# Side-chain substitutions in a minibinder against an Orrella dioscoreae putative lipoprotein

Target, a putative lipoprotein from Orrella dioscoreae (possibly one domain of it): MRRLLPTLARCLASLAVLTLAACSTTGHNFDESALGTLTPGQSTLFDAKVALGGQPADIYSQGDGTSLARWAFKVSFVTDGLYHRKEAMLLFGPDGRLIRLVDTNNILLEPWQRQKLLGTGAYN

Starting binder, 75 residues: GPEDEYYAAELARRFVRRLEAEGPGVEGLRERLSILEEMLNNNTFFYSPKYTEEQARRAIELMIDYLRRELAERQ

Predicted structure:
């Protein structure tokens, strides 16, 4: 038991440091540039997690068997001075394959990338 | 101009003070550098209305320079 106390204190201290970092950040950063590598009808939720490099902040199951997965990240560099945030929402079918990009916030996509991700509503 | 440099330096000093208080390691510094570089390249930064876009952009450049120096010193 005593040997666990230093480990627990170390974990609590690490959590405190992560909490302080979390006060400057919300969610997990993700590589939004990898959105263009996803292919509706083919890419899975697992493929999206790997490509974007992070877990979605939320996954909402819908009544028709589809799922909405939301990636969101915010970081403040200077309180009341300078920050960044971004969001991407992807719709997955009951088979786990990407139907389409639903929405983005503050993410730069080339028109052809956006067309590819938004122009497909069918499974394959 | 000279006003832009003054206010950009102010914003960058606030960044440095916060960074020193947080005390991130090398990996934390690299992550912040990467985000700042992407924000500048993609024009995806948000800033307080007391600054202009040019001042914020210049501040980001100063922050990037600071982080690059810090990372170089730790190698």
């Amino acid at each position: 038991m005593r040997r666990l106390l230093p480990t627990l204190a170390r974990c609590l201290a690490s959590l405190a440091v992560l909490t302080l970092a979390a006060c400057s950040t919300t969610g997990h950063n993700f590589d939004e540039s990898a959105l263009g590598t996803l292919t509706p009808g083919q890419s899975t939720l697992f493929d999206a997690k790997v490509a974007l490099g992070g877990q979605p902040a939320d996954i909402y199951s819908q009544g028709d068997g589809t799922s909405l997965a939301r990636w969101a990240f915010k970081v403040s560099f200077v309180t009341d001075g300078l920050y960044h945030r971004k969001e991407a929402m992807l719709l997955f079918g009951p088979d786990g394959r990407l139907i389409r990009l639903v929405d983005t916030n503050n993410i730069l996509l080339e028109p052809w990338q956006r067309q590819k991700l938004l122009g497909t509503g069918a499974y394959n | 101009g000279p006003e832009d440099e003054y206010y950009a330096a102010e914003l960058a000093r606030r960044f440095v003070r916060r960074l020193e208080a947080e005390g991130p390691g090398v990996e934390g510094l690299r992550e912040r550098l990467s985000i700042l570089e992407e924000m500048l390249n993609n024009n995806t930064f948000f800033y307080s209305p007391k600054y202009t876009e040019e001042q914020a952009r210049r501040a980001i450049e100063l922050m990037i320079d600071y982080l690059r120096r810090e990372l170089a010193e730790r190698q």

The site comprises target strand residues F73, V75, F77, V78 and G81 to R85, with loop residues including T79, D80, N106 and L108. Binder helix 1 lies against target F77 and V78, helix 2 covers F73, V75, F77 and H84, and helix 3 touches L82. The binder loop after helix 2 forms backbone hydrogen bonds with target G81, Y83, H84 and N106.

All structures and binding outcomes described here come from computation, and none has been measured. Each design is made from, and compared with, the best design so far, called the template. Substitutions are always in the binder.

## E22→H/T44→F

E22→H/T44→F leaves the binder weaker by prediction. In helix 1, H22 trades a marginal contact with target S24 for packing on L20. In the loop, F44 extends the packing from target N106 to I107 and L108 and keeps the backbone hydrogen bond to H84, but loses that to N106. The lost bond may outweigh the added packing, although either substitution could be responsible.

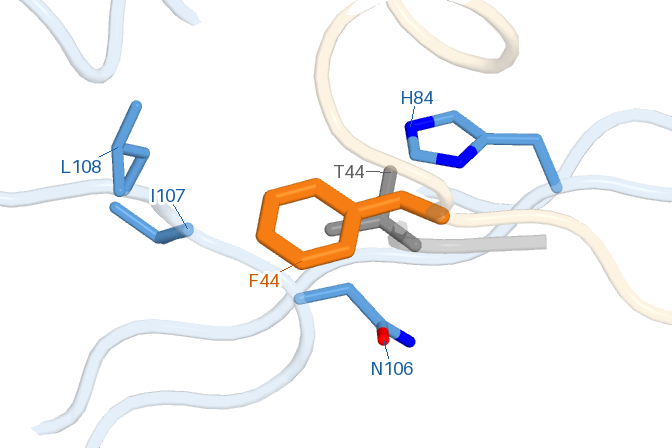
T44→F beside target H84, N106, I107 and L108, with the old side chain gray, the new one orange and target residues blue. Only one of the repeated predictions is pictured each time, with dashes for its possible hydrogen bonds; the description keeps to bonds found in a majority of the models.

## F15→S/R32→E

With F15→S/R32→E, the binder is predicted to bind less tightly. F15 in helix 1 and R32 in helix 2 both pack on target F77, as do their replacements, and S15 adds a hydrogen bond to its backbone. Binder R18 shifts toward F77, losing side-chain bonds to target S76 and T79, while binder M63 leaves target L82. Serine probably covers F77 less well than a ring does, but the charge reversal may also contribute.

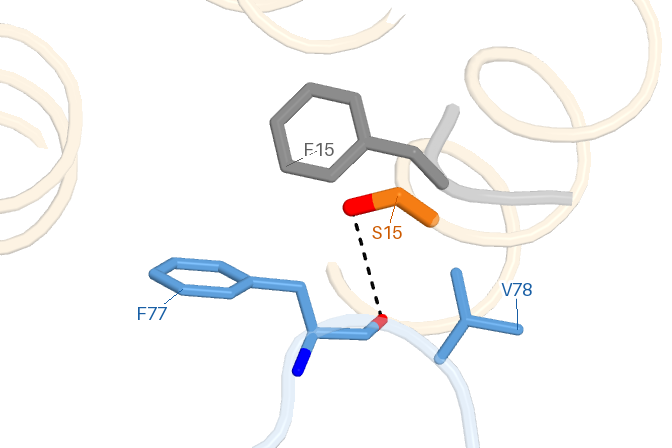
F15→S with target F77 and V78.

## E31→Y/S48→Q

Should E31→Y/S48→Q be made, predicted recognition of the target deteriorates sharply, and no reliable complex emerges. In the template, E31 of helix 2 only grazes target N29, whereas loop residue S48 bonds backbone to backbone with G81. A longer side chain might disturb that close approach, but its effect cannot be separated from the tyrosine's.

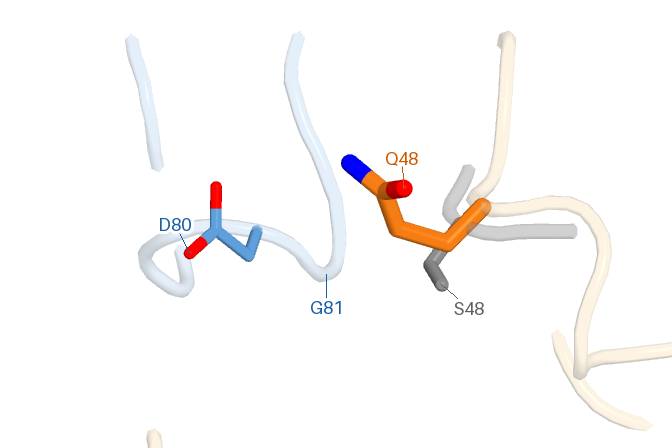
S48→Q, laid onto the earlier design's pose, with target D80 and G81.

## F15→L/T44→L

The F15→L/T44→L mutant should bind far less avidly than the template, and its placement is uncertain. It gives up the ring against target F77 and the threonine whose backbone bonds to H84 and N106. Leucine is nonpolar but neither flat like phenylalanine nor β-branched like threonine, so shape could matter at either position.

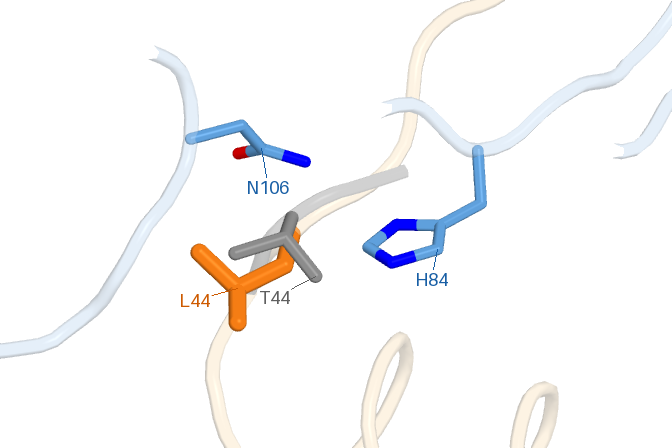
T44→L with target H84 and N106.

## F15→Q

The F15→Q variant is computed to bind much less strongly than the template, with no dependable binding mode. This single substitution isolates position 15: a flexible amide apparently cannot replace the ring packed on target F77. The contacts do not explain why the earlier serine design suffers less.

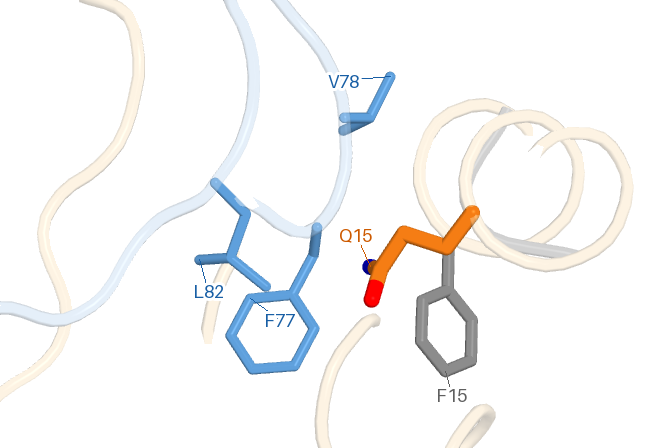
F15→Q with target F77, V78 and L82.

## I35→L/S48→R

I35→L/S48→R leaves the binder much weaker in the model, without a well-defined position on the target. I35 in helix 2 normally sits among target F73, V75, F77 and H84, where even an isomer may fit differently. Arginine again places a long side chain at the loop's contact with target G81. Either could account for the loss.

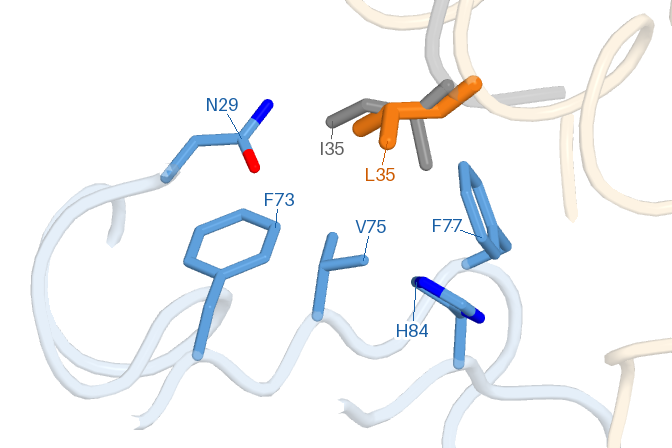
I35→L with target N29, F73, V75, F77 and H84.

## M63→W

With M63→W, the binder is expected to bind far less tightly, and it cannot be placed with confidence. M63 in helix 3 packs on target L82. The rigid indole is plausibly too large for a space that a flexible methionine fills, and could crowd either the target or the binder's own helices.

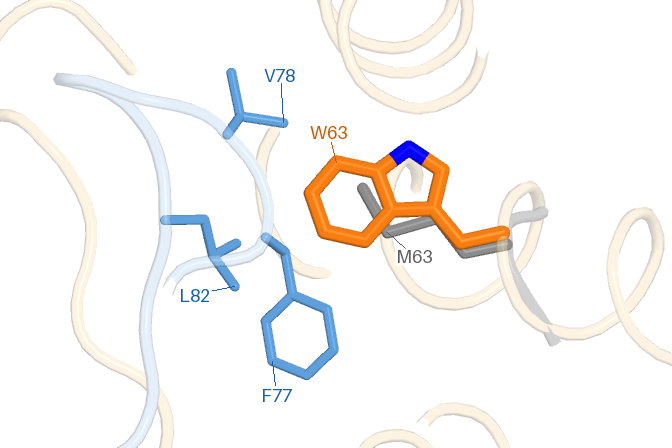
M63→W with target F77, V78 and L82.

## M39→K

Should M39→K be made, modelled recognition falls steeply and the complex becomes ill defined. M39 in helix 2 lies against target F77 and H84. Lysine has a similar reach but ends in a positive charge, which is probably costly to bury between these rings.

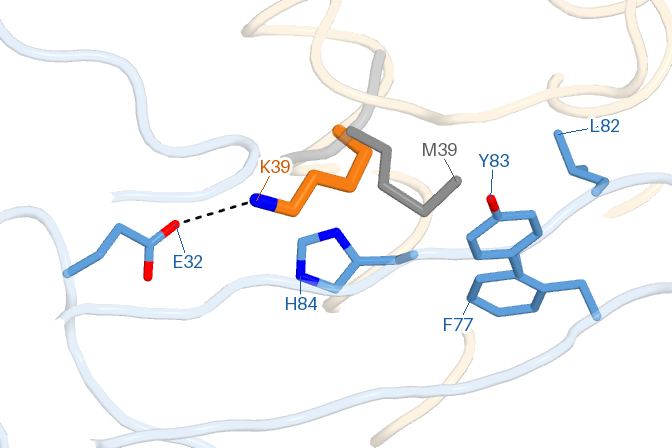
M39→K with target E32, F77, L82, Y83 and H84.

## F46→Y

The F46→Y mutant should bind about as well as the template. This loop residue keeps its backbone pairing with target Y83 and its packing on Y83 and N106. Tyrosine also touches target R85 and hydrogen-bonds to N105, but these additions bring no clear gain, and phenylalanine stays.

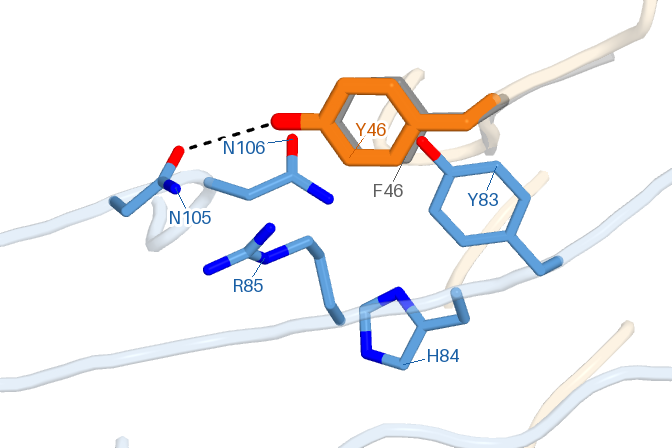
F46→Y with target Y83, H84, R85, N105 and N106.

## F15→W

For F15→W, computed binding is far weaker than the template's, and no trustworthy arrangement is found. Aromatic character alone is therefore insufficient opposite target F77. Taken with the serine, leucine and glutamine designs, this suggests that the size and shape of phenylalanine both matter.

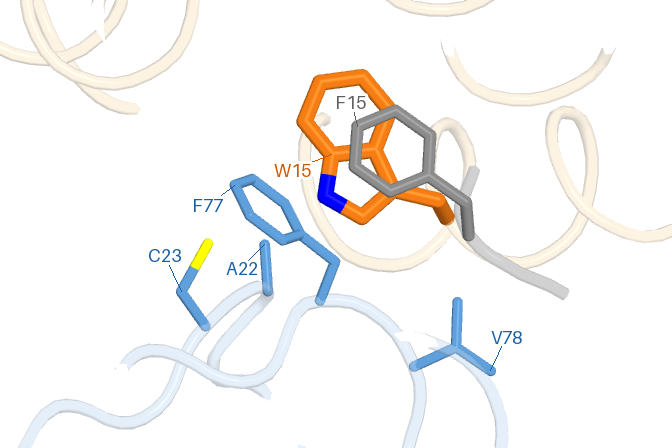
F15→W with target A22, C23, F77 and V78.

## F46→N

F46→N leaves the binder stronger by prediction. Asparagine retains the backbone pairing and packing with target Y83, and replaces the ring's packing on N106 with hydrogen bonds to N106 and the R85 backbone. Nearby, binder S48 gains packing and a hydrogen bond with target D80, and binder Y51 reaches G81, while binder F45 leaves L82. A short amide seems better matched to this polar strand edge than either ring. This design becomes the template.

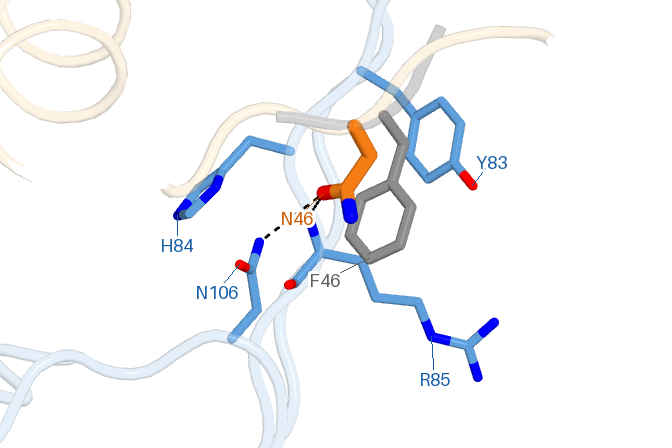
F46→N with target Y83, H84, R85 and N106.

## M39→Y/Y47→I

With M39→Y/Y47→I, predicted binding is much less tight. Y39 still packs on target F77 and H84 and adds a hydrogen bond to H84, while I47 packs on L82, which the loop tyrosine only brushed. Binder F45 also regains L82. However, binder L11 loses target G81, T44 loses its packing on N106, and S48 loses its bond to D80. Bulk at 39 or an altered loop may shift the surrounding interface.

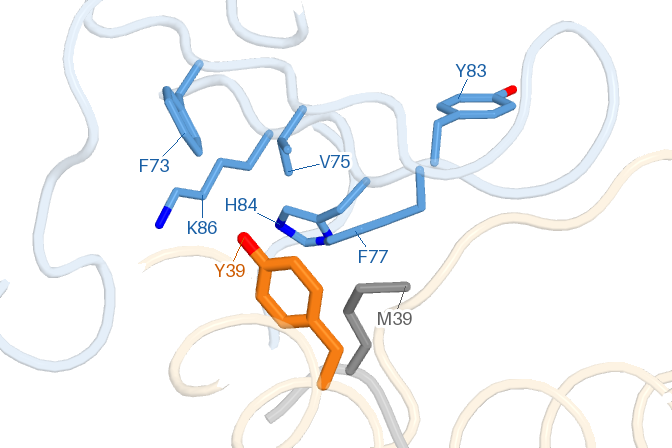
M39→Y with target F73, V75, F77, Y83, H84 and K86.

## L11→P/R18→M

Should L11→P/R18→M be made, recognition is expected to deteriorate severely. In helix 1, proline keeps little of leucine's contact with target V78 and G81. Methionine packs on target A22 in place of arginine's hydrogen bonds to S76. Binder I35 also loses target V75, and S48 loses D80. Proline may distort the helix, though the lost polar contacts could matter too.

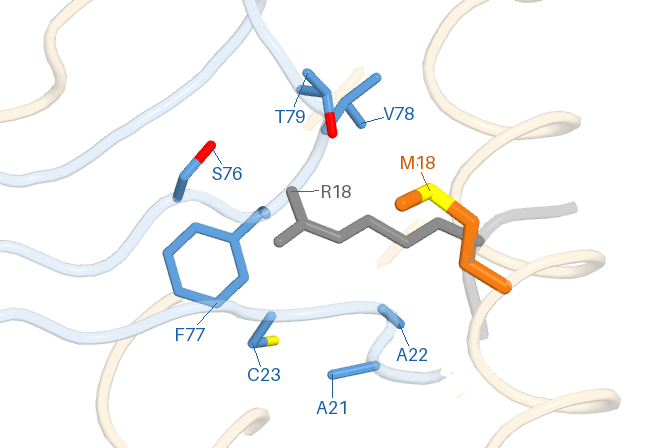
R18→M with target A21, A22, C23, S76, F77, V78 and T79.

## N42→E/Y51→N

The N42→E/Y51→N mutant should bind less avidly than the template. E42 in helix 2 still packs on target L108 but brings a negative charge close to target E32. In the loop, N51 no longer reaches target G81. Binder L11 loses target V78 and G81, and S48 its bond to D80. Repulsion and lost packing are both plausible causes.

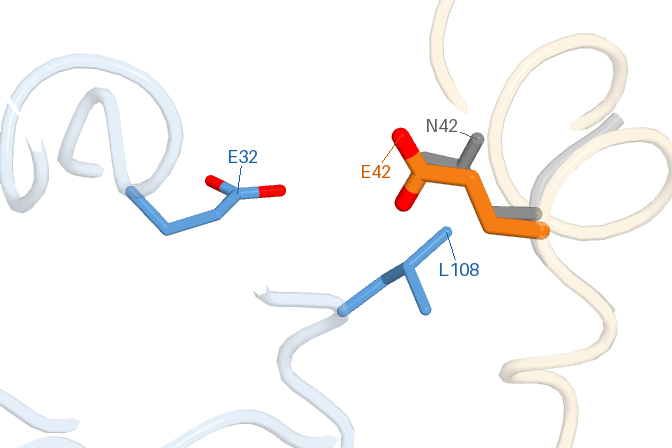
N42→E with target E32 and L108.

## R18→E/E38→S

The R18→E/E38→S variant is computed to bind more strongly than the template. Position 18 moves from target S76 to pack on V78 and T79, hydrogen-bonding to the backbone and side chain of T79. In helix 2, S38 removes a negative charge from beside target E32. Binder E22 gains a bond to target S24, while S48 loses contact with target D80 and binder K50 loses its salt bridge to it. The bonds to T79, the relief of repulsion, or both may explain the gain. Both substitutions enter the template.

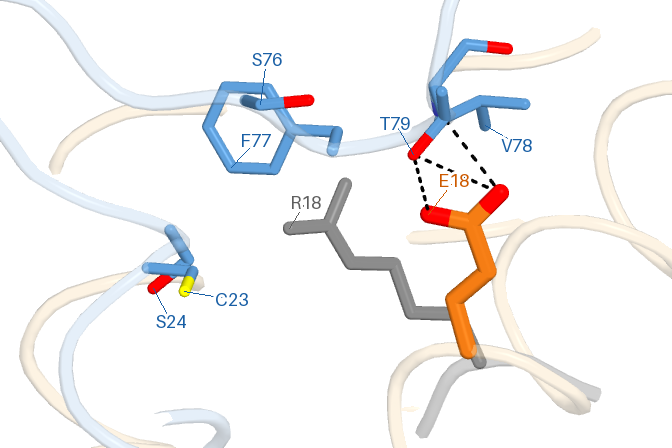
R18→E with target C23, S24, S76, F77, V78 and T79.

## I35→L/L36→T

I35→L/L36→T leaves the binder weaker in the model. L35 keeps target F73 and V75 but loses F77 and H84, and the smaller T36 scarcely reaches F77. Binder M63 gains contact with F77, while binder N42 loses target L108. Helix 2 thus covers F77 less completely, a likely cause to which both substitutions may contribute.

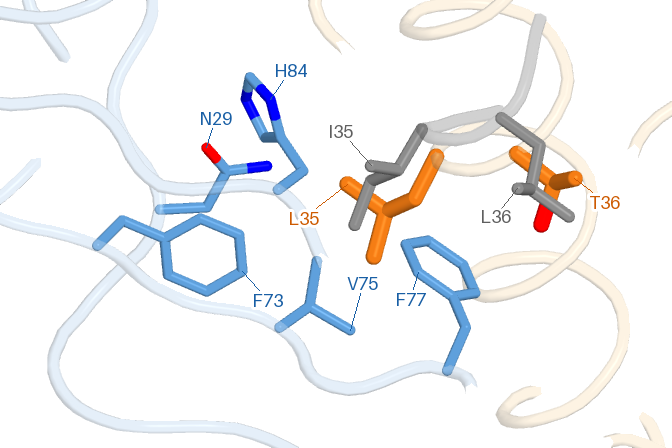
I35→L/L36→T with target N29, F73, V75, F77 and H84.

## E31→Q/M39→N

With E31→Q/M39→N, the binder is predicted to bind more tightly. Q31 has no persistent target contact. N39 packs on and hydrogen-bonds to target H84 but withdraws from F77, which binder M63 now touches. Since tyrosine also bonds to H84 in a much poorer design, the amide's small size and neutrality may matter as much as the bond. A contribution from Q31 cannot be excluded, and both substitutions are kept.

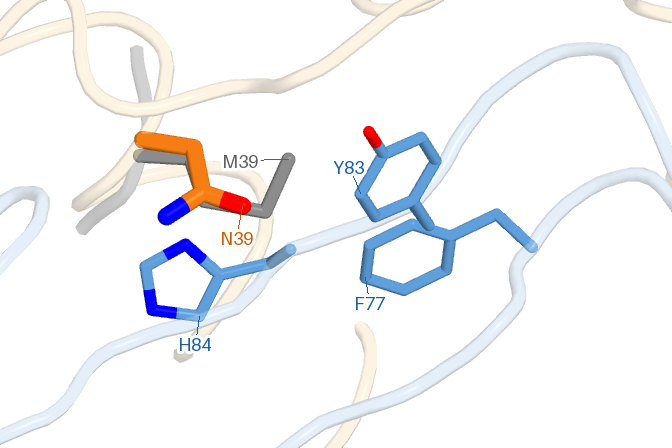
M39→N with target F77, Y83 and H84.

## The resulting binder

The best design overall carries R18→E/E31→Q/E38→S/M39→N/F46→N. Its interface is modelled with confidence, and it is predicted to bind far better than the starting binder.

Final sequence: GPEDEYYAAELARRFVRELEAEGPGVEGLRQRLSILESNLNNNTFNYSPKYTEEQARRAIELMIDYLRRELAERQ

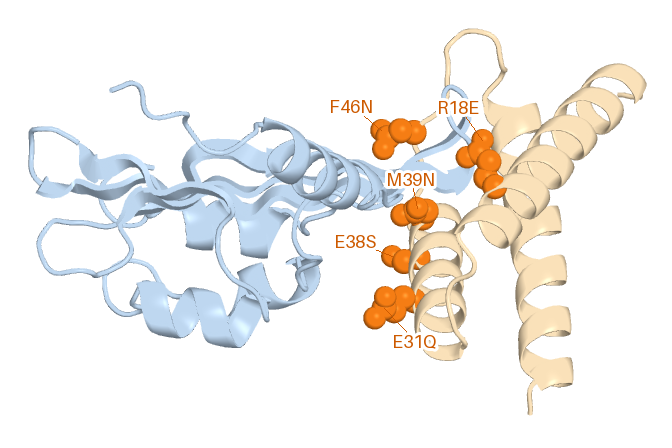
The whole final complex, with the target pale blue, the binder pale orange and side chains that differ from the start as orange spheres.

## What this target wants from a binder

The predictions favor a closely fitted, largely nonpolar surface around target F77, supplied by binder F15, I35, L36, M63 and the side chain of R32. Binder L11 covers target V78 and G81, and I60 and M63 cover L82. Phenylalanine at 15 and methionine at 63 are supported by single substitutions, whereas the case for isoleucine at 35 rests on paired ones.

Around this patch, the predictions favor compact polar side chains. Asparagine at binder position 46 has the clearest support, bonding to target N106 and the R85 backbone. Asparagine at 39 facing target H84, glutamate at 18 facing T79 and serine at 38 near E32 each appear in an improved pair. Binder T44, N46 and S48 hold the loop against the target through backbone hydrogen bonds, and every design replacing T44 or S48, always alongside another substitution, is predicted to be weaker.

The models disfavor tryptophan at binder positions 15 and 63, glutamine at 15 and lysine at 39. Less certainly, they disfavor tyrosine at 39, proline in helix 1 and negative charge near target E32. Added contacts alone do not ensure better predicted binding, particularly when they displace existing ones.